# Minibinder design against a NUDIX hydrolase

The target is a NUDIX hydrolase from an Alphaproteobacteria bacterium.

Target sequence: MTTSIAIHTAASSGLSIKDYADRIGMLLFAESHKGLFIFTEHVEQVDANEEKRRWKLPQGMLDKPSDKPGHDARSLMRTRFNMDAQEFGIWEVRMTPLQDSLPETQIERKRFRNTLTTWVSAHYYGRIDSWVTFPRRCKWVHVDDILNECQAFKVANYAEVLKLLDERRSTLSTTN

Starting binder sequence: MKFEMDYKDYFVKVDYKDIGDGLKLLIKIYRKGSKKPVLVGPYESAITSKEDIKKVVKKIIDNL

The two are predicted to dock like this:
Amino acid sequence: MTTSIAIHTAASSGLSIKDYADRIGMLLFAESHKGLFIFTEHVEQVDANEEKRRWKLPQGMLDKPSDKPGHDARSLMRTRFNMDAQEFGIWEVRMTPLQDSLPETQIERKRFRNTLTTWVSAHYYGRIDSWVTFPRRCKWVHVDDILNECQAFKVANYAEVLKLLDERRSTLSTTN
Amino acid sequence: MKFEMDYKDYFVKVDYKDIGDGLKLLIKIYRKGSKKPVLVGPYESAITSKEDIKKVVKKIIDNL
Repeated sequence: MTTSIAIHTAASSGLSIKDYADRIGMLLFAESHKGLFIFTEHVEQVDANEEKRRWKLPQGMLDKPSDKPGHDARSLMRTRFNMDAQEFGIWEVRMTPLQDSLPETQIERKRFRNTLTTWVSAHYYGRIDSWVTFPRRCKWVHVDDILNECQAFKVANYAEVLKLLDERRSTLSTTN
Repeated sequence: MKFEMDYKDYFVKVDYKDIGDGLKLLIKIYRKGSKKPVLVGPYESAITSKEDIKKVVKKIIDNL
């Protein structure tokens, strides 16, 4: 339908691609005698060469940049994982959202090029060794394994997100 | 508001404040005989009572 110049300047009328999508993200952590673990969610669609990199931190779409990150993070965990807000305590909010760019293979499917994610970290109070029922496939991943188990394009961003635990490390001691 | 509690081999100091839709918590957990806490945090939690704080503390310690 579209031709030469119109293709270069016109967006598809009903399916425009947004430059940015605003999101809330959660770095949910738990202490155990085996160390510090991070809650992750299974990614349903990954490239064939990334089958072992199928895990992501919880995240959800927002209509606008978060102005109440704690509330948005609690809502994310309730709606996506049926996790009660009383099961965790918010530790820190990253004041500046992190930008991430989608790989070209995902932009057409997702309908946005970049994300701006407000990150919140929280301490999960419950046990991580007897997991039973979340609506979605999830697992606890040791903090040292996160960057090896997440989607490759998220590595730089997740490394930055993990800095929300830096002050926690100075006060945490796992002694059995 | 402040209190202290013992649980298993740990001593715990809690400072908490009502923030409207929950509590802001500062919990310090010490292994008995140690001056360095094993866990410290200011947290914002949706729990609303001292009794709920005690339950949270026990859950955290049971994971250690």

All structures, and all verdicts on whether a mutation helped, hurt or preserved binding, came from computation rather than measurement.

## Trial 1: asparagine 63 to aspartate

Asn63, in the binder's helix, hydrogen-bonded to the backbone of target Tyr125 and Gly126 and shared a backbone hydrogen bond with target His33. The aspartate variant badly underperformed in silico, and the starting design remained the parent. No reliable bound structure emerged. Aspartate is similar in size but replaces a hydrogen-bond donor with a negative charge, probably a poor match for this stretch of target backbone.

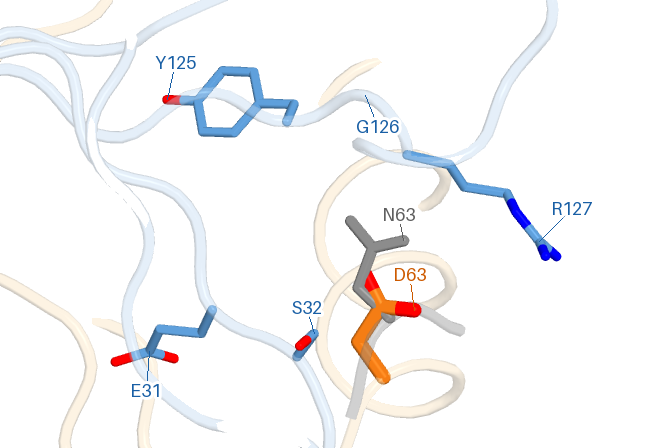
Asparagine 63 to aspartate near target Tyr125 and Gly126, with the old side chain gray, the new one orange and target residues blue. In every panel, a dashed line is a polar contact in that particular model; the text counts only contacts that most of the models share.

## Trial 2: leucine 39 to phenylalanine

Leu39, on the binder's fourth strand, rested against target His123 and Leu172. With phenylalanine the modelled interaction got stronger, and this variant became the parent. The ring kept His123 and traded Leu172 for Arg168; its broad face may suit these flat side chains. Binder Tyr43 also reached target Tyr125, while binder Asn63 gained contact with target Glu31 and lost its backbone bond to His33.

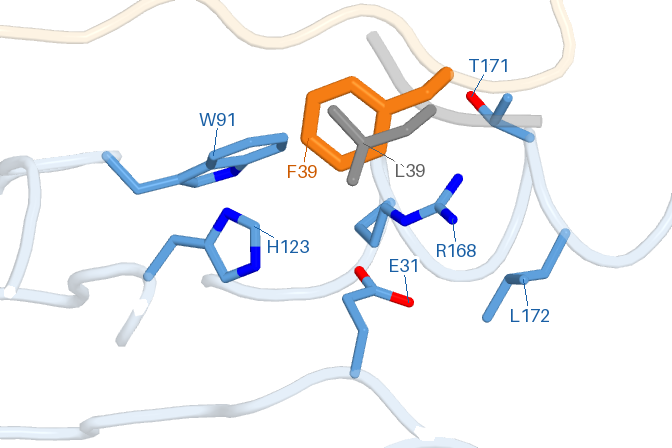
Leucine 39 to phenylalanine, with target His123, Arg168 and Leu172.

## Trial 3: glycine 41 to alanine, glutamate 44 to aspartate, isoleucine 47 to phenylalanine

On the fourth strand, Gly41 grazed target Trp91, and Glu44 made backbone hydrogen bonds with target Arg74 and Ile90. Ile47, in the following loop, leaned on target Gln86. The modelled interaction became much weaker, and the mutations were dropped. The binder could not be placed with confidence. Crowding at 41 or 47, or a disturbed strand at 44, could each be responsible.

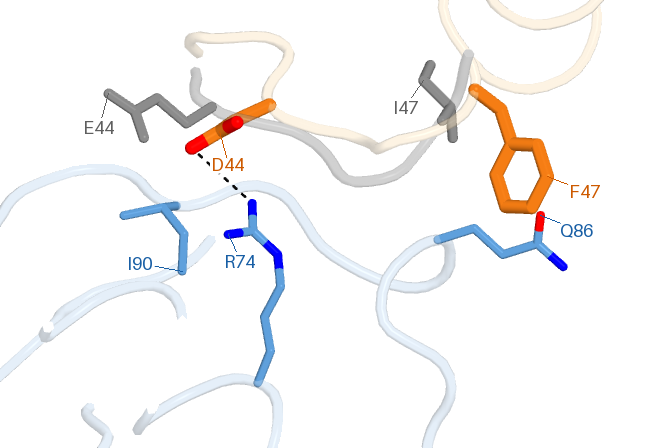
Glutamate 44 to aspartate and isoleucine 47 to phenylalanine, with target Arg74, Gln86 and Ile90.

## Trial 4: valine 40 to isoleucine, glutamate 44 to leucine, alanine 46 to valine

Binder Val40 brushed target Trp91, Glu44 held its backbone bonds to Arg74 and Ile90, and the loop residue Ala46 sat against target Ala85. This combination fell far below the parent in silico and was discarded. Its binding arrangement was uncertain. Removing a negative charge near target Arg74 may have hurt, but aspartate had kept that charge in the previous trial, and neither trial isolated position 44.

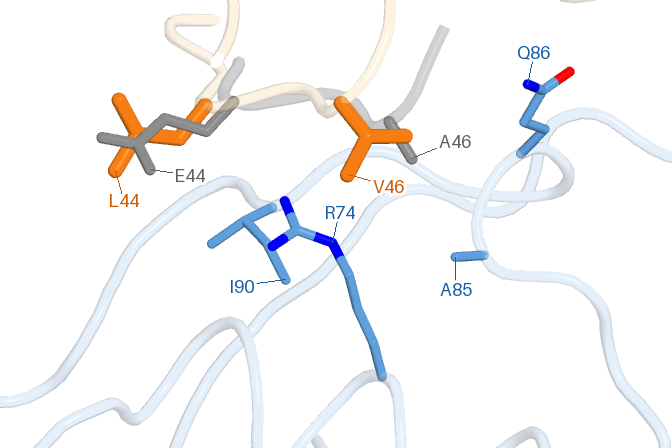
Glutamate 44 to leucine and alanine 46 to valine, with target Arg74, Ala85, Gln86 and Ile90.

## Trial 5: proline 37 to lysine, glycine 41 to alanine, isoleucine 60 to glutamate

Pro37 lay in a binder loop without lasting target contact, Gly41 skimmed target Trp91, and Ile60, in the helix, nestled against target His123 and Tyr125. The modelled interaction weakened sharply, so the parent stayed. There was no dependable complex to inspect. Burying a charge against those rings could be costly, although alanine 41, shared with trial 3, was also a suspect.

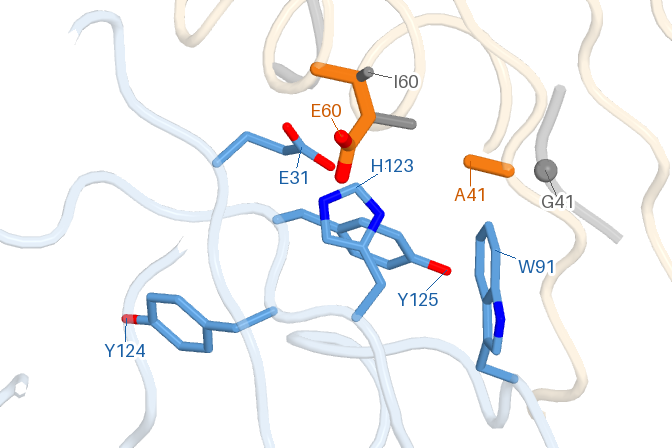
Isoleucine 60 to glutamate and glycine 41 to alanine, laid onto the parent's pose near target Trp91, His123 and Tyr125.

## Trial 6: valine 56 to glutamate

Val56, a turn earlier in the binder's helix, also touched target Tyr125. Glutamate underperformed by a wide margin in silico and was not kept. The prediction settled on no convincing placement. A carboxylate probably made a poor substitute for nonpolar contact with the ring, and nearby target Glu87 may have repelled it.

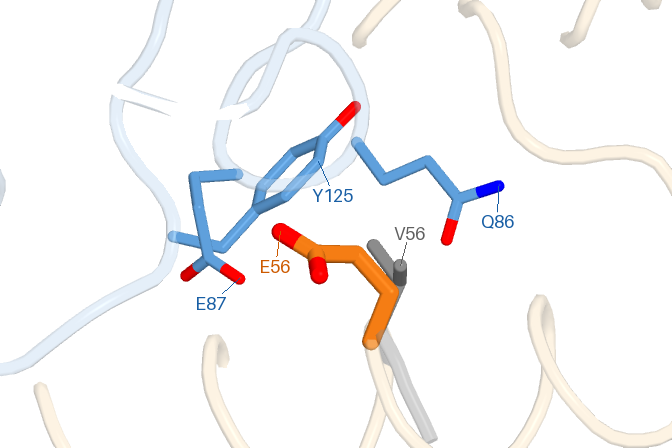
Valine 56 to glutamate, laid onto the parent's pose beside target Glu87 and Tyr125.

## Trial 7: proline 37 to asparagine, valine 38 to phenylalanine, valine 40 to proline

Binder Pro37 had no persistent partner, Val38 made a backbone hydrogen bond to target Arg168, and Val40 lightly touched target Trp91. The modelled interaction got weaker, leaving the parent in place. Asn37 found no partner either, Phe38 lay against Arg168 without the hydrogen bond, and Pro40 only grazed Trp91 and Arg168. Binder Asn63 lost target Glu31. Proline may have distorted the strand, though its effect could not be separated from the others.

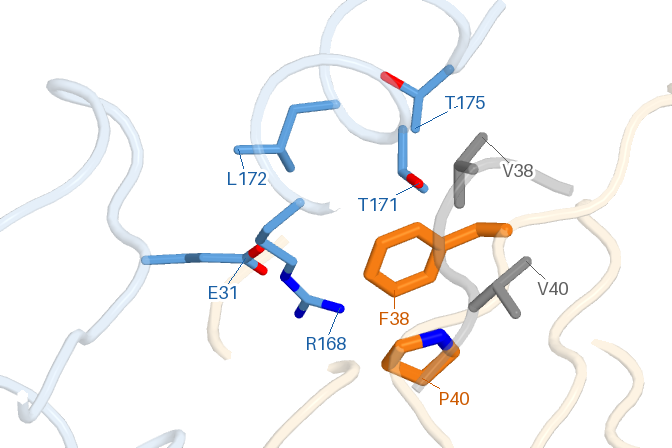
Valine 38 to phenylalanine and valine 40 to proline, with target Arg168, Thr171 and Leu172.

## Trial 8: phenylalanine 39 to asparagine

The parent's Phe39 lay against target His123 and Arg168. Asparagine underperformed in silico, and phenylalanine was retained. Asn39 touched only target Leu172, and the contacts that had arrived with the ring, binder Tyr43 to target Tyr125 and binder Asn63 to target Glu31, disappeared. With phenylalanine ahead of both leucine and asparagine, this site appeared to reward a large aromatic surface.

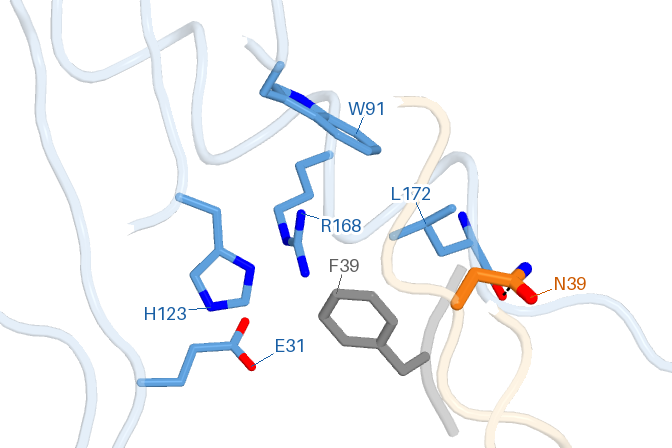
Phenylalanine 39 to asparagine, with target His123, Arg168 and Leu172.

## Trial 9: tyrosine 43 to isoleucine

Tyr43, on the binder's fourth strand, contacted target Gly89, Trp91, His123 and Tyr125 and hydrogen-bonded to His123. Isoleucine made the modelled interaction far weaker and was rejected. No trustworthy complex was obtained. Although hydrophobic and comfortable in strands, isoleucine lacks the reach, flat ring and hydroxyl that probably fitted tyrosine to this site.

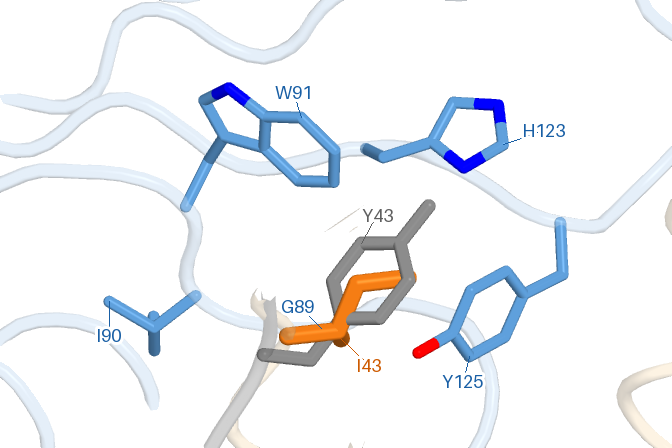
Tyrosine 43 to isoleucine, with target Gly89, Trp91, His123 and Tyr125.

## Trial 10: proline 42 to arginine

Pro42, on the same binder strand, rested on target Trp91. The arginine variant outperformed the parent by a large margin in silico and replaced it. Arg42 gave up Trp91 and formed a salt bridge with target Glu167, while a hydrogen bond from binder Asp21 to target His71 was lost. The new charge pair likely helped, and removing proline may also have let the strand adopt a more regular shape.

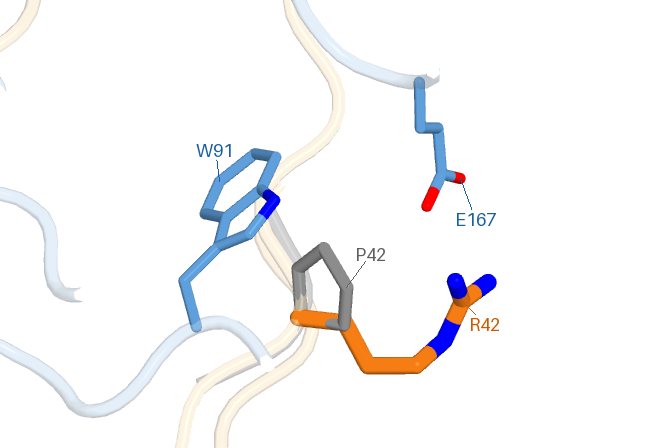
Proline 42 to arginine, with target Trp91 and Glu167.

## Trial 11: isoleucine 47 to histidine, lysine 59 to leucine, asparagine 63 to histidine

Binder Ile47 touched target Gln86, and Lys59 lay along target Tyr125 from the helix. Asn63 contacted target Glu31 and bonded to the backbone of Tyr125 and Gly126. Together the mutations greatly weakened the modelled interaction, and none was carried forward. The binder's position was unresolved. Given trial 1, losing the asparagine amide was a plausible cause, but the other mutations could have contributed.

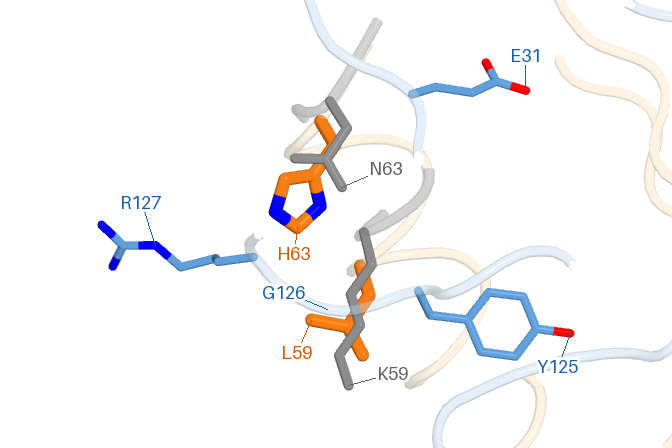
Asparagine 63 to histidine and lysine 59 to leucine, with target Glu31, Tyr125 and Gly126.

## Trial 12: alanine 46 to valine

Ala46, in the binder loop, touched target Ala85. Valine performed about level with the parent in silico and was not adopted. It extended the contact to target Arg74 and Gln86, but binder Val38 lost its backbone bond to target Arg168, perhaps offsetting the gain. This tolerance suggested that valine 46 alone had not caused the drop in trial 4.

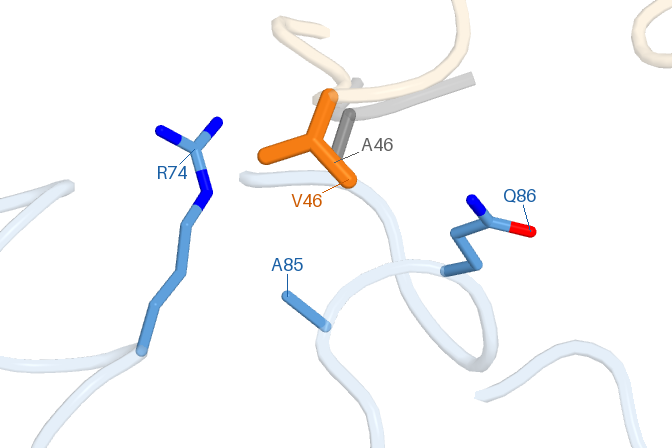
Alanine 46 to valine, with target Arg74, Ala85 and Gln86.

## Trial 13: tyrosine 43 to arginine

Binder Tyr43 still sat among target Gly89, Trp91, His123 and Tyr125, hydrogen-bonded to the histidine. In silico, arginine underperformed severely, so tyrosine stayed. The variant had no well-defined bound position. Arginine has length and a flat tip, but its flexibility and charge probably suited this aromatic cluster poorly.

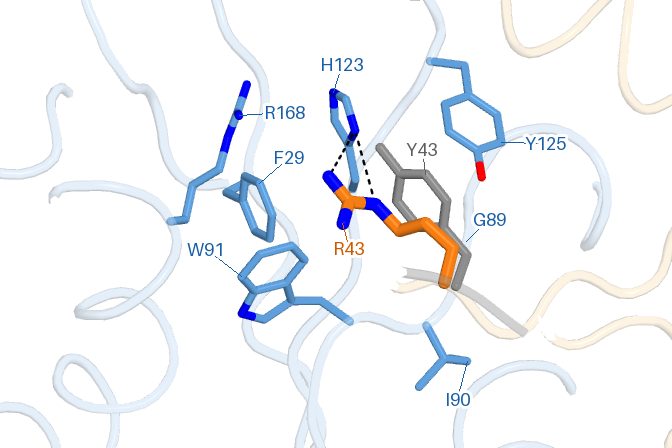
Tyrosine 43 to arginine, with target Trp91, His123, Tyr125 and Arg168.

## Trial 14: isoleucine 60 to glycine

Ile60 joined the binder's helix to target His123 and Tyr125. The modelled interaction was much weaker with glycine, and the parent was unchanged. No credible complex formed. Glycine removes the nonpolar contact and tends to destabilize helices, so both fit and fold may have suffered. A need for hydrophobic bulk here would also fit trial 5.

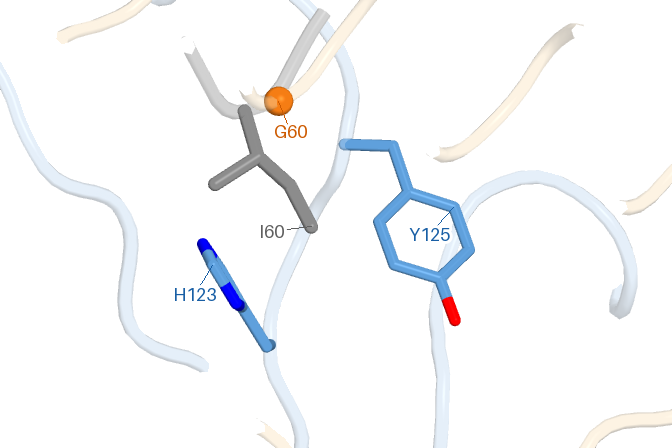
Isoleucine 60 to glycine, with target His123 and Tyr125.

## Trial 15: tyrosine 43 to glycine

This mutation removed the binder side chain that spanned target Gly89, Trp91, His123 and Tyr125. The variant greatly underperformed in silico and was set aside. Its placement was again unreliable. Hydrophobic, charged and absent side chains had now all fared similarly, suggesting that the site depended on tyrosine's ring, its hydrogen bond to His123, or both.

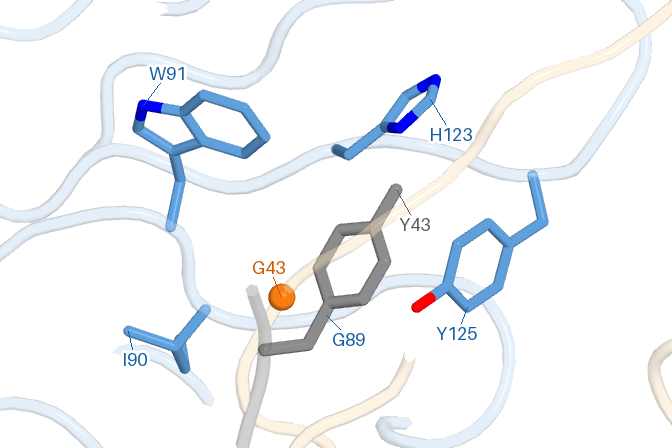
Tyrosine 43 to glycine, with target Gly89, Trp91, His123 and Tyr125.

## Trial 16: tyrosine 16 to leucine, serine 45 to valine, alanine 46 to valine

Tyr16, on the binder's second strand, made no consistent target contact. In the loop, Ser45 brushed target Arg74, Phe88 and Tyr125, and Ala46 touched target Ala85. The modelled interaction got stronger, and all three mutations were kept.

Leu16 still had no stable partner, Val45 lightly touched target Arg74, Gly89 and Tyr125, and Val46 met Arg74, Ala85 and Gln86. Binder Glu44 gained a salt bridge with Arg74 and contact with target Ile90, and binder Lys59 paired with target Glu87. Binder Val38 lost its bond to target Arg168. Since valine 46 alone had been neutral, the gain probably required leucine 16, valine 45 or both, perhaps through a subtle repositioning of the binder.

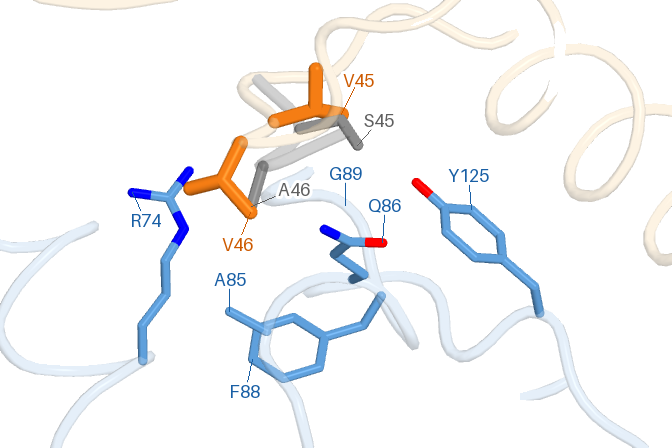
Alanine 46 to valine and serine 45 to valine, with target Arg74, Ala85, Gln86, Phe88, Gly89 and Tyr125.

## The resulting design

The best design came from trial 16 and carried Leu16, Phe39, Arg42, Val45 and Val46. It far outperformed the start in silico, and its interface was predicted with confidence.

Final binder sequence: MKFEMDYKDYFVKVDLKDIGDGLKLLIKIYRKGSKKPVFVGRYEVVITSKEDIKKVVKKIIDNL

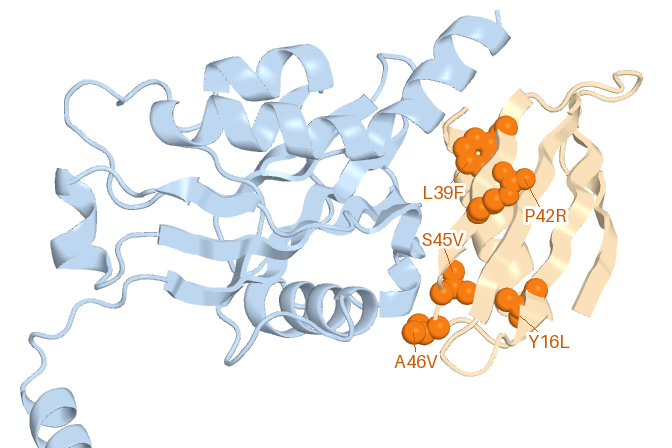
The whole final complex, with the target pale blue, the binder pale orange and side chains that differ from the start as orange spheres.

## What this target wants from a binder

The predictions favored an aromatic and nonpolar core around target Trp91, His123 and Tyr125. On the binder, that meant tyrosine at 43, phenylalanine at 39, and the hydrophobic Val56 and Ile60 on the helix. Backbone pairing of binder Glu44 with target Ile90, and the bonds from binder Asn63 to the backbone of target Tyr125 and Gly126, persisted from start to finish.

Around that core, the predictions favored complementary charges: binder Arg42 with target Glu167, Glu44 with Arg74, and Lys59 with Glu87. Only the first came from a mutation tested alone. Binder position 46 accepted alanine or valine, and Ile47 stayed against target Gln86.

The computed results argued against isoleucine, arginine or glycine at binder position 43, negative charge at 56 or 63, glycine at 60, and a small polar residue at 39. Mutations at 37, 38, 40, 41, 44, 47 and 59 appeared only in combinations that underperformed, so their individual effects remained unknown.